Substitutions in a nanobody against ISY1

The target was the pre-mRNA-splicing factor ISY1 homolog, or possibly one domain of it.

Target sequence: MPHSQERRPFLASECNELPKAEKWRRQIISEISKKVAQIQNAGLGEFKIRDLNDEINKLLREKGHWEVRIKELGGPDYRVRI

Starting nanobody, numbered sequentially rather than by an antibody scheme: QVQLQESGGGLVQAGGSLRLSCAASGSSFGGNWMGWYRQAPGKQREFVAISYEDDPLYAGSVKGRFTISRDNAKNTVYLQMNSLEPEDTAVYYCNVNYRASLYWGQGTQVTVSA

Backbone model:
């Protein structure tokens, strides 16, 4: 396994390279996808569903911060894309 | 409000293929997670595949055999199912996660005969 595996910064402002910011946005999307898949499985209790929703909402806010940063770095404006 | 309509189910021999479609209406399609789940008789609903911006995630039991794709211009998500096995027999539901609400289609039956 690689020794120097790069980790996503807590603050999007720490990232100054557009390709890296795009990579981090995609990583967050992948994390959200896993939780969305989990939340729709049968057999979850109310507490687990609320916990997953809270985690999804936190990740959606972080995705938003990275999207702002991507725009600052000259990338696409994902916040108006739909 | 979001409305979903699945199509493409049917009867197929083991080893065969089917392509399911799910058309979404009533909201913008982009920026949402869309997925497929299935429920066999007497069993609980289980995850099959999910996609956002063509970034797919699959259940281990279907990885390599099923492919999720989407056409945002048509507000449609697809599930290409290859190398079908009798264990894949189920009602297949598409869903969309929109504004913290989960919407389901009515389901389409897939039956795989030995």
């Amino acid at each position: 396994m690689p020794h120097s595996q790069e980790r996503r910064p807590f603050l999007a402002s720490e990232c100054n390279e557009l390709p890296k910011a795009e990579k981090w946005r995609r990583q967050i999307i992948s994390e959200i996808s896993k939780k969305v898949a989990q939340i729709q499985n049968a057999g979850l209790g109310e507490f687990k569903i609320r916990d997953l929703n809270d985690e999804i909402n936190k990740l959606l806010r972080e995705k938003g911060h990275w999207e702002v940063r991507i725009k600052e770095l000259g990338g696409p404006d994902y916040r108006v894309r739909i | 409000q979001v409305q979903l309509q699945e199509s493409g189910g049917g009867l197929v021999q083991a080893g065969g293929s089917l392509r399911l479609s799910c058309a979404a209406s009533g909201s913008s399609f982009g920026g949402n997670w869309m997925g497929w789940y299935r429920q066999a008789p007497g069993k609980q609903r289980e995850f099959v595949a999910i996609s956002y911006e063509d970034d797919p995630l699959y259940a281990g039991s279907v990885k390599g055999r099923f492919t999720i794709s989407r056409d945002n211009a048509k507000n449609t998500v697809y599930l290409q199912m290859n190398s079908l096995e009798p264990e894949d027999t189920a009602v297949y539901y598409c869903n969309v996660n929109y504004r913290a609400s989960l919407y389901w289609g009515q389901g389409t039956q897939v039956t795989v005969s030995a």

All structures and binding effects here were computed, and would need confirming by experiment.

In the first round, the model suggested that glycine in place of the binder's Tyr52, arginine in place of Glu53 and glycine in place of Asp54 left affinity far lower than in the parent, the best design so far. In this CDR2 stretch, Tyr52 had rested against the target's Ile29 and Lys63, hydrogen-bonding to the lysine, while Glu53 had formed a salt bridge with target Arg25. The variant could not be placed reliably. Losing the ring and reversing the charge may both have hurt.

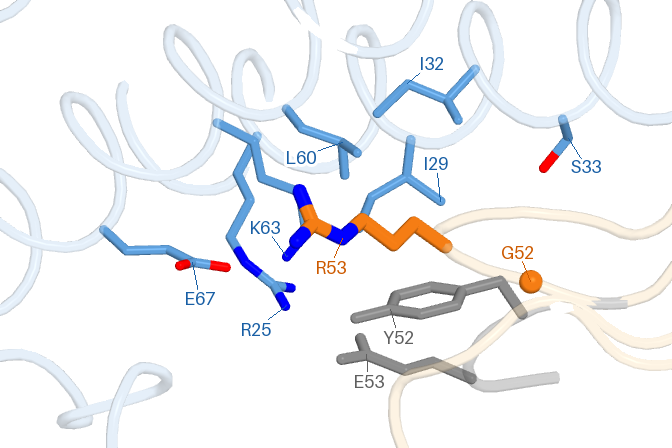
Arg53 and Gly52, overlaid on the parent's pose near target Arg25, Ile29 and Lys63, with old side chains gray, new ones orange and target residues blue. Each close-up shows one of several predicted models, with close polar atoms joined by dashes; the description keeps to bonds found in a majority of the models.

With serine in place of Gly30 and aspartate in place of Tyr52, binding was likely to be much poorer, and the parent was kept. Gly30, in CDR1, had only grazed the target's Ile82. No dependable complex emerged, but a short, charged aspartate would be ill suited to covering target Ile29 as the ring had.

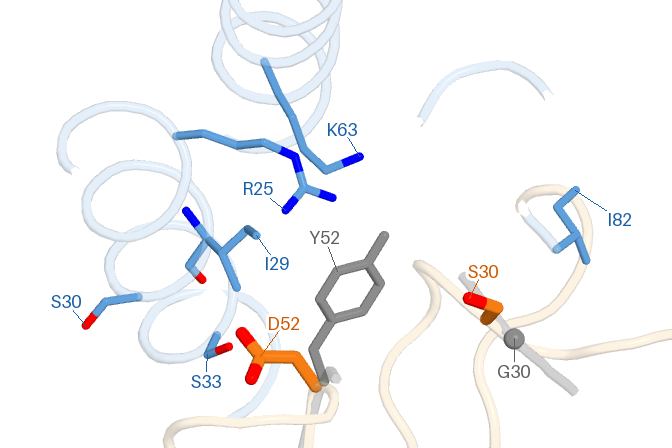
Asp52 and Ser30, overlaid on the parent's pose near target Ile29, Lys63 and Ile82.

Valine in place of Trp33, histidine in place of Tyr52 and asparagine in place of Asp55 presumably made the binder far inferior to the parent. Trp33, in CDR1, had spread across the target's helical residues Ile32, Ser33, Val36 and Leu60, with a hydrogen bond to Ser33. The binding position became uncertain, perhaps because two large aromatic side chains shrank at once.

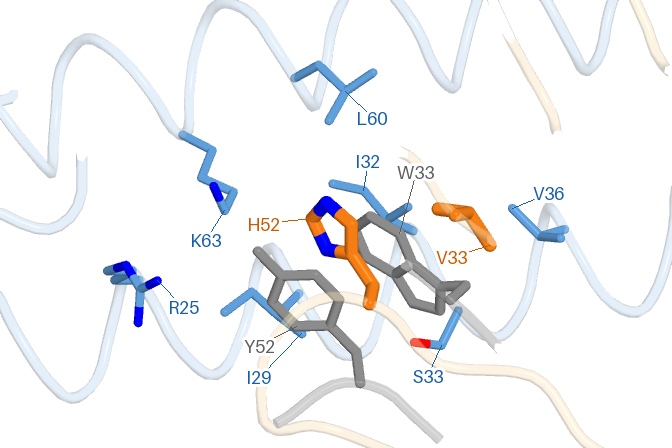
Val33 and His52 near target Ile29, Ile32, Ser33, Val36 and Lys63.

Next, arginine in place of Trp33 and phenylalanine in place of Leu102 lowered the predicted affinity. Leu102, in CDR3, had leaned against the target's Gln40. Again the model settled on no arrangement. Arginine is long, but it probably brought an unwelcome charge to the largely nonpolar patch under the tryptophan.

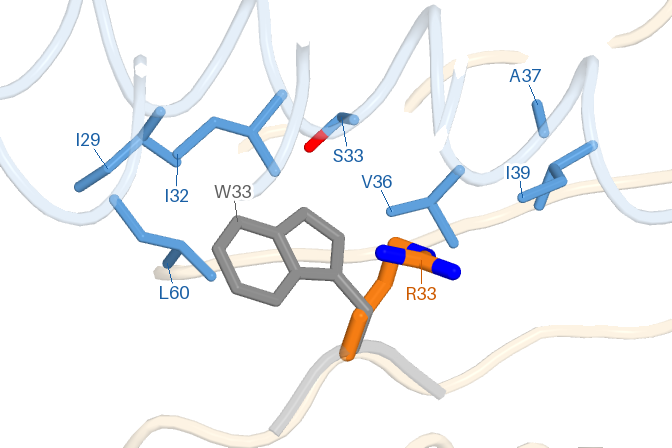
Arg33, overlaid on the parent's pose near target Ile32, Ser33, Val36 and Leu60.

With isoleucine in place of Asp55 and arginine in place of Tyr98, binding was likely to be much better, and this design became the parent. Asp55 had only brushed the target's Ile29 and Ser30, whereas isoleucine nestled against Arg26 and Ile29. Nearby, binder Leu57 gained contact with target Ser33, although Trp33 lost Leu60. Position 98 made no lasting contact in either form. A nonpolar side chain beside Ile29 and the carbon stem of Arg26 was the plausible source of the gain, though the two substitutions were not separated.

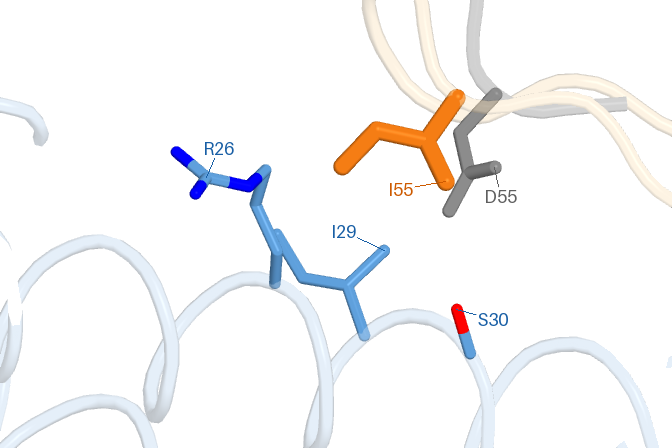
Ile55 with target Arg26, Ile29 and Ser30.

Lysine in place of Gly30 and glutamine in place of Asn97 presumably made the binder inferior to this new parent. The lysine hydrogen-bonded to the backbone of target Arg81. In CDR3, Gln97 kept the asparagine's hydrogen bond to target Gln40 but lost its contact with Val36. Binder Glu53 gained a salt bridge to target Lys63, yet also came close to the like-charged Glu67. The new polar contacts apparently did not repay these costs.

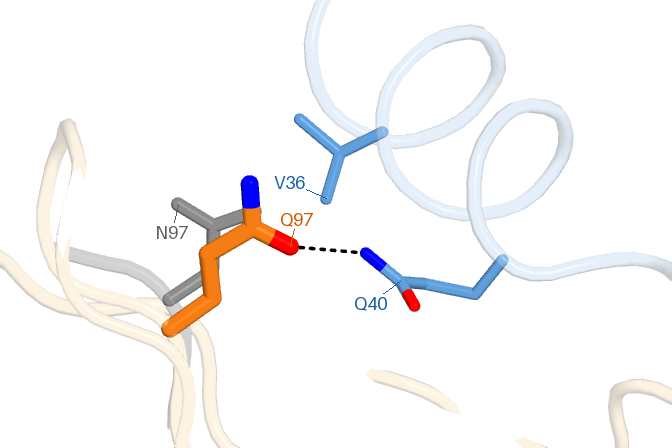
Gln97 with target Val36 and Gln40.

The model suggested that isoleucine in place of Gly30, aspartate in place of Ile55 and arginine in place of Leu102 left affinity lower than before. Ile30 settled against the target's Ile82, and Arg102 lay along its Ile39 and Gln40 and hydrogen-bonded to its Asn53. Binder Trp33 traded Val36 for Ile29 and Leu60. Asp55, however, only skimmed the target helix, and giving up the isoleucine's fit may have outweighed the additions.

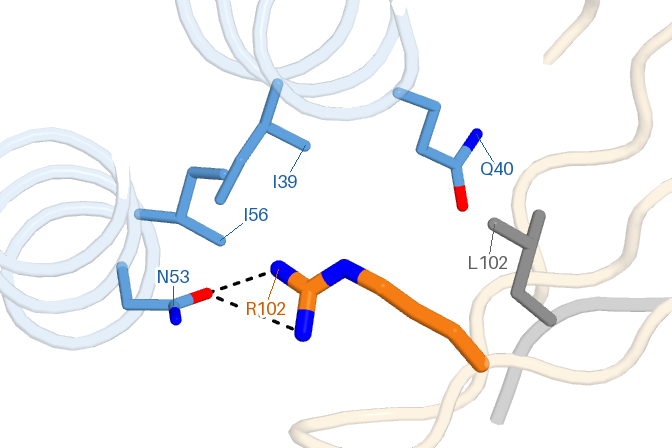
Arg102 with target Ile39, Gln40 and Asn53.

With glycine in place of Trp33 and threonine in place of Ile55, binding was expected to be far poorer. The variant had no trustworthy placement. Glycine offered nothing to cover the target's Ile32 and Val36, and threonine offered Ile29 less nonpolar surface, so two neighboring holds on the helix were probably weakened together.

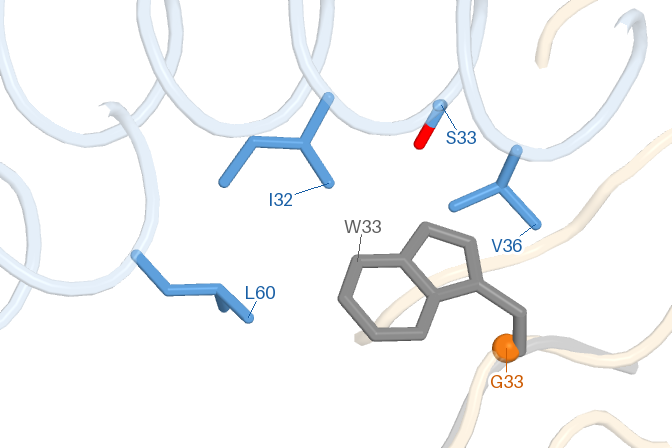
Gly33, overlaid on the parent's pose near target Ile32, Ser33 and Val36.

Glutamine in place of Gly30, leucine in place of Trp33 and glutamine in place of Glu53 presumably made the binder greatly inferior. Gln30 touched target Ile82 and bonded to its backbone, but leucine retained only Val36 of the tryptophan's partners. Gln53 exchanged the salt bridge for hydrogen bonds to target Arg25 and Lys63. The binder also shifted, losing the hydrogen bonds from framework Tyr37 to the target's Ala37 backbone and from Asn97 to Gln40. Nonpolar character alone seemed insufficient at position 33.

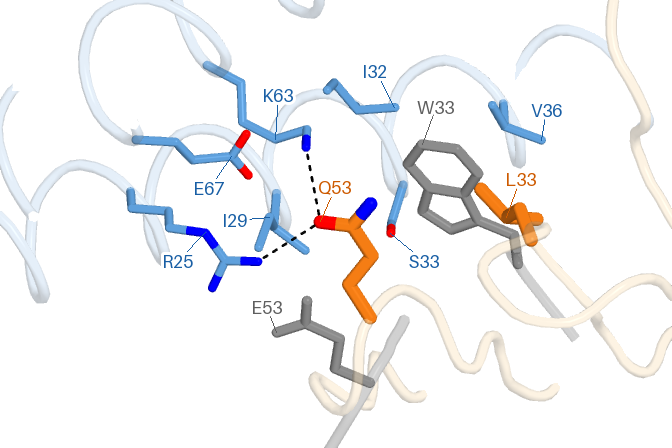
Leu33 and Gln53 near target Arg25, Ser33, Val36 and Lys63.

Serine in place of Gly30, aspartate in place of Gly31 and glycine in place of Ala100 raised the predicted affinity, and all three were carried forward. Gly31 had made no regular contact, but the aspartate formed a salt bridge with Arg81 in the target's C-terminal tail. Ser30 only grazed that tail, and position 100 had no steady partner. The new charge pair was the likeliest explanation, although it was not tested alone.

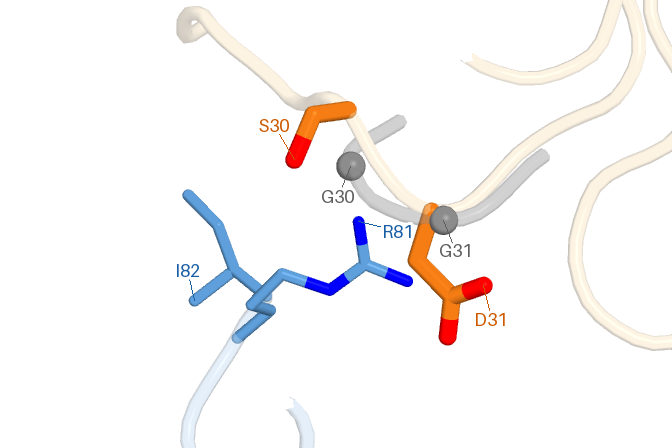
Asp31 and Ser30 with target Arg81 and Ile82.

With tryptophan in place of Tyr52, alanine in place of Ile55 and leucine in place of Asn95, binding was likely to be much poorer. In the parent, Tyr52 had hydrogen-bonded to the target's Lys63 and Arg81, and Asn95, in CDR3, to its Gln40. The variant could not be positioned with any certainty. Tryptophan lacks the tyrosine hydroxyl, alanine has little reach and leucine has no polar side-chain group, so any of them could have contributed.

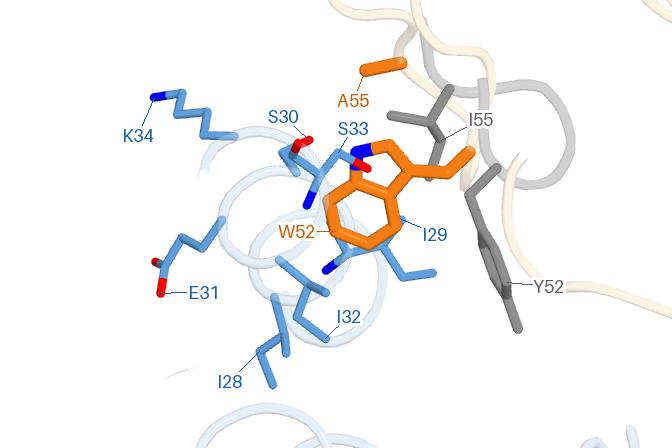
Trp52 and Ala55, overlaid on the parent's pose near target Ile29, Ser30 and Ser33.

Isoleucine in place of Ser28 and methionine in place of Ile50 presumably made the binder superior, and this variant became the parent. Ile50, in CDR2, had by then made only light contact with the target's Ser33, Val36 and Gln40. Methionine lay firmly against Ser33, Val36 and Ala37, while position 28 lost its slight touch on target Ile82. The longer, flexible side chain probably filled the space over the helix better, though it shared the round with Ile28.

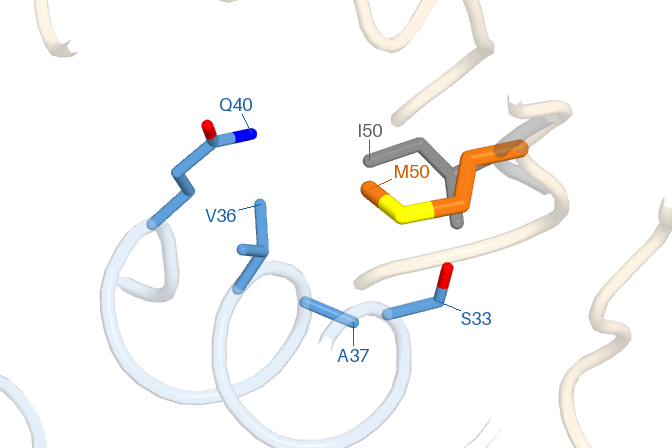
Met50 with target Ser33, Val36, Ala37 and Gln40.

The model suggested that glycine in place of Ser30 and methionine in place of Asp31 left affinity lower than before. Neither new residue engaged the target consistently, so the salt bridge to Arg81 disappeared, and framework Gln44 also lost contact with target Ala42. This supported the inference that the acid at position 31 was useful.

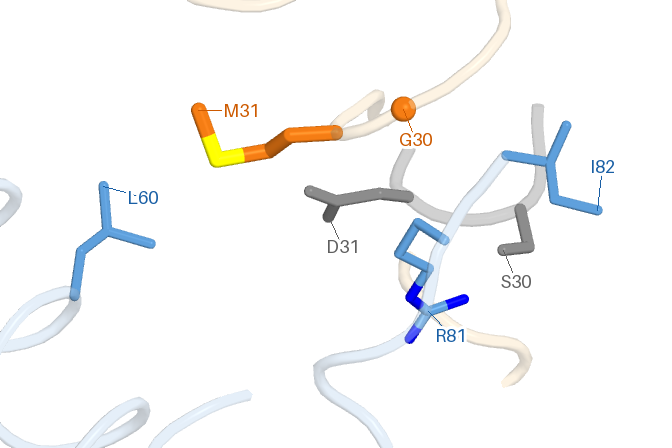
Met31 and Gly30 near target Arg81 and Ile82.

With tyrosine in place of Phe29, aspartate in place of Tyr52 and valine in place of Leu102, binding was expected to be far poorer. The original residues had covered the target's Ile82, its Ile29 and Lys63, and its Gln40, respectively. As with every earlier replacement of Tyr52, no reliable complex was found, which cast suspicion on that substitution without isolating it.

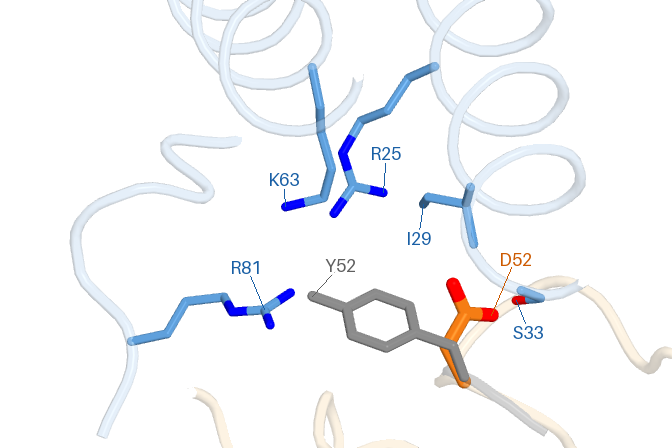
Asp52, overlaid on the parent's pose near target Ile29, Lys63 and Arg81.

Arginine in place of Asp31 and leucine in place of Trp33 presumably made the binder far inferior. Arg31 gave up target Arg81 for a salt bridge with Glu67 and contacts with Tyr78 and Ile82, but sat near the positive Arg25 and Lys63. Leu33 again reached only Val36, and binder Tyr37 lost its hold on target Ala37 and Asn41. Repulsion and reduced helix coverage may have outweighed the gains, which included extra contacts from Tyr52 and Glu53.

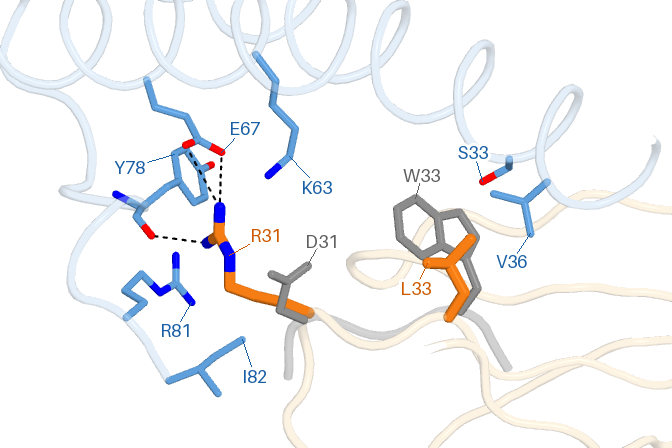
Leu33 and Arg31 near target Val36, Lys63, Glu67, Tyr78 and Ile82.

Lysine in place of Phe29 and aspartate in place of Leu102 lowered the predicted affinity. The lysine abandoned the phenylalanine's contact with target Ile82. Asp102 hydrogen-bonded to target Gln40 instead of resting against it, but Asn97 lost its own bond to Gln40, and Tyr37 let go of target Ala37 and Asn41. Both positions seemed better served by their original nonpolar side chains.

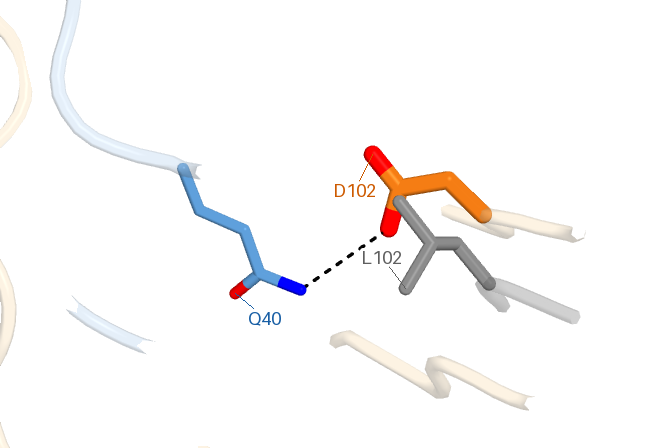
Asp102 with target Gln40.

With glycine in place of Ser30, glycine in place of Asp31 and aspartate in place of Ile55, binding was likely to be much poorer. The salt bridge to target Arg81 vanished, and Phe29 lost Ile82. Asp55 still touched target Ile29 but no longer Arg26. Contacts associated with two earlier gains were thus removed together, which could explain the size of the drop.

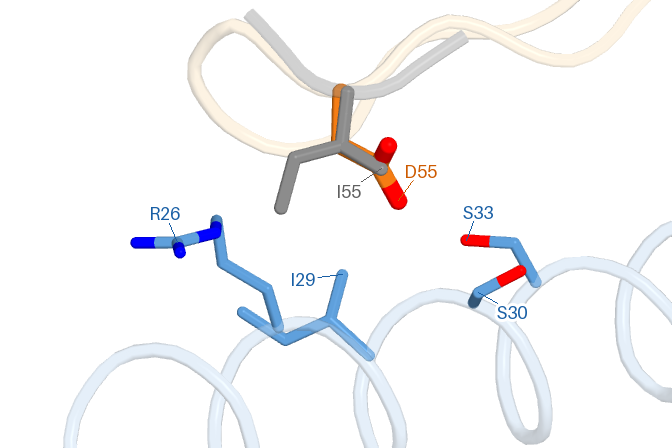
Asp55 near target Arg26, Ile29, Ser30 and Ser33.

The best design was therefore the one from the twelfth round, carrying Ile28, Ser30, Asp31, Met50, Ile55, Arg98 and Gly100. It was predicted to bind far better than the starting nanobody, with a confidently modelled interface.

Final sequence: QVQLQESGGGLVQAGGSLRLSCAASGSIFSDNWMGWYRQAPGKQREFVAMSYEDIPLYAGSVKGRFTISRDNAKNTVYLQMNSLEPEDTAVYYCNVNRRGSLYWGQGTQVTVSA

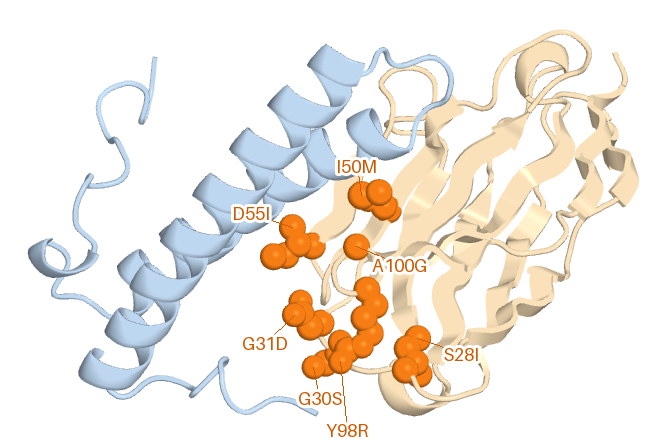
The whole final complex, with the target pale blue, the binder pale orange and side chains that differ from the start as orange spheres.

The predictions favored broad nonpolar coverage of the target helix: tryptophan at binder position 33 over Ile32, Ser33 and Val36, tyrosine at 52 against Ile29 and Lys63, methionine at 50 over Val36 and Ala37, and isoleucine at 55 beside Arg26 and Ile29. They favored acids at 31 and 53, facing target Arg81 and Arg25, and phenylalanine at 29 against Ile82. Around target Gln40, the best design kept hydrogen bonds from Tyr37, Arg45, Asn95 and Asn97, with Leu102 alongside.

The predictions disfavored every variant that replaced Trp33 or Tyr52, put a small or polar residue in place of Ile55, or removed or reversed either of those acidic charges. Because substitutions always came in groups, these preferences remained inferences, but new contacts at the edge never appeared to compensate for a weakened hold on the helix.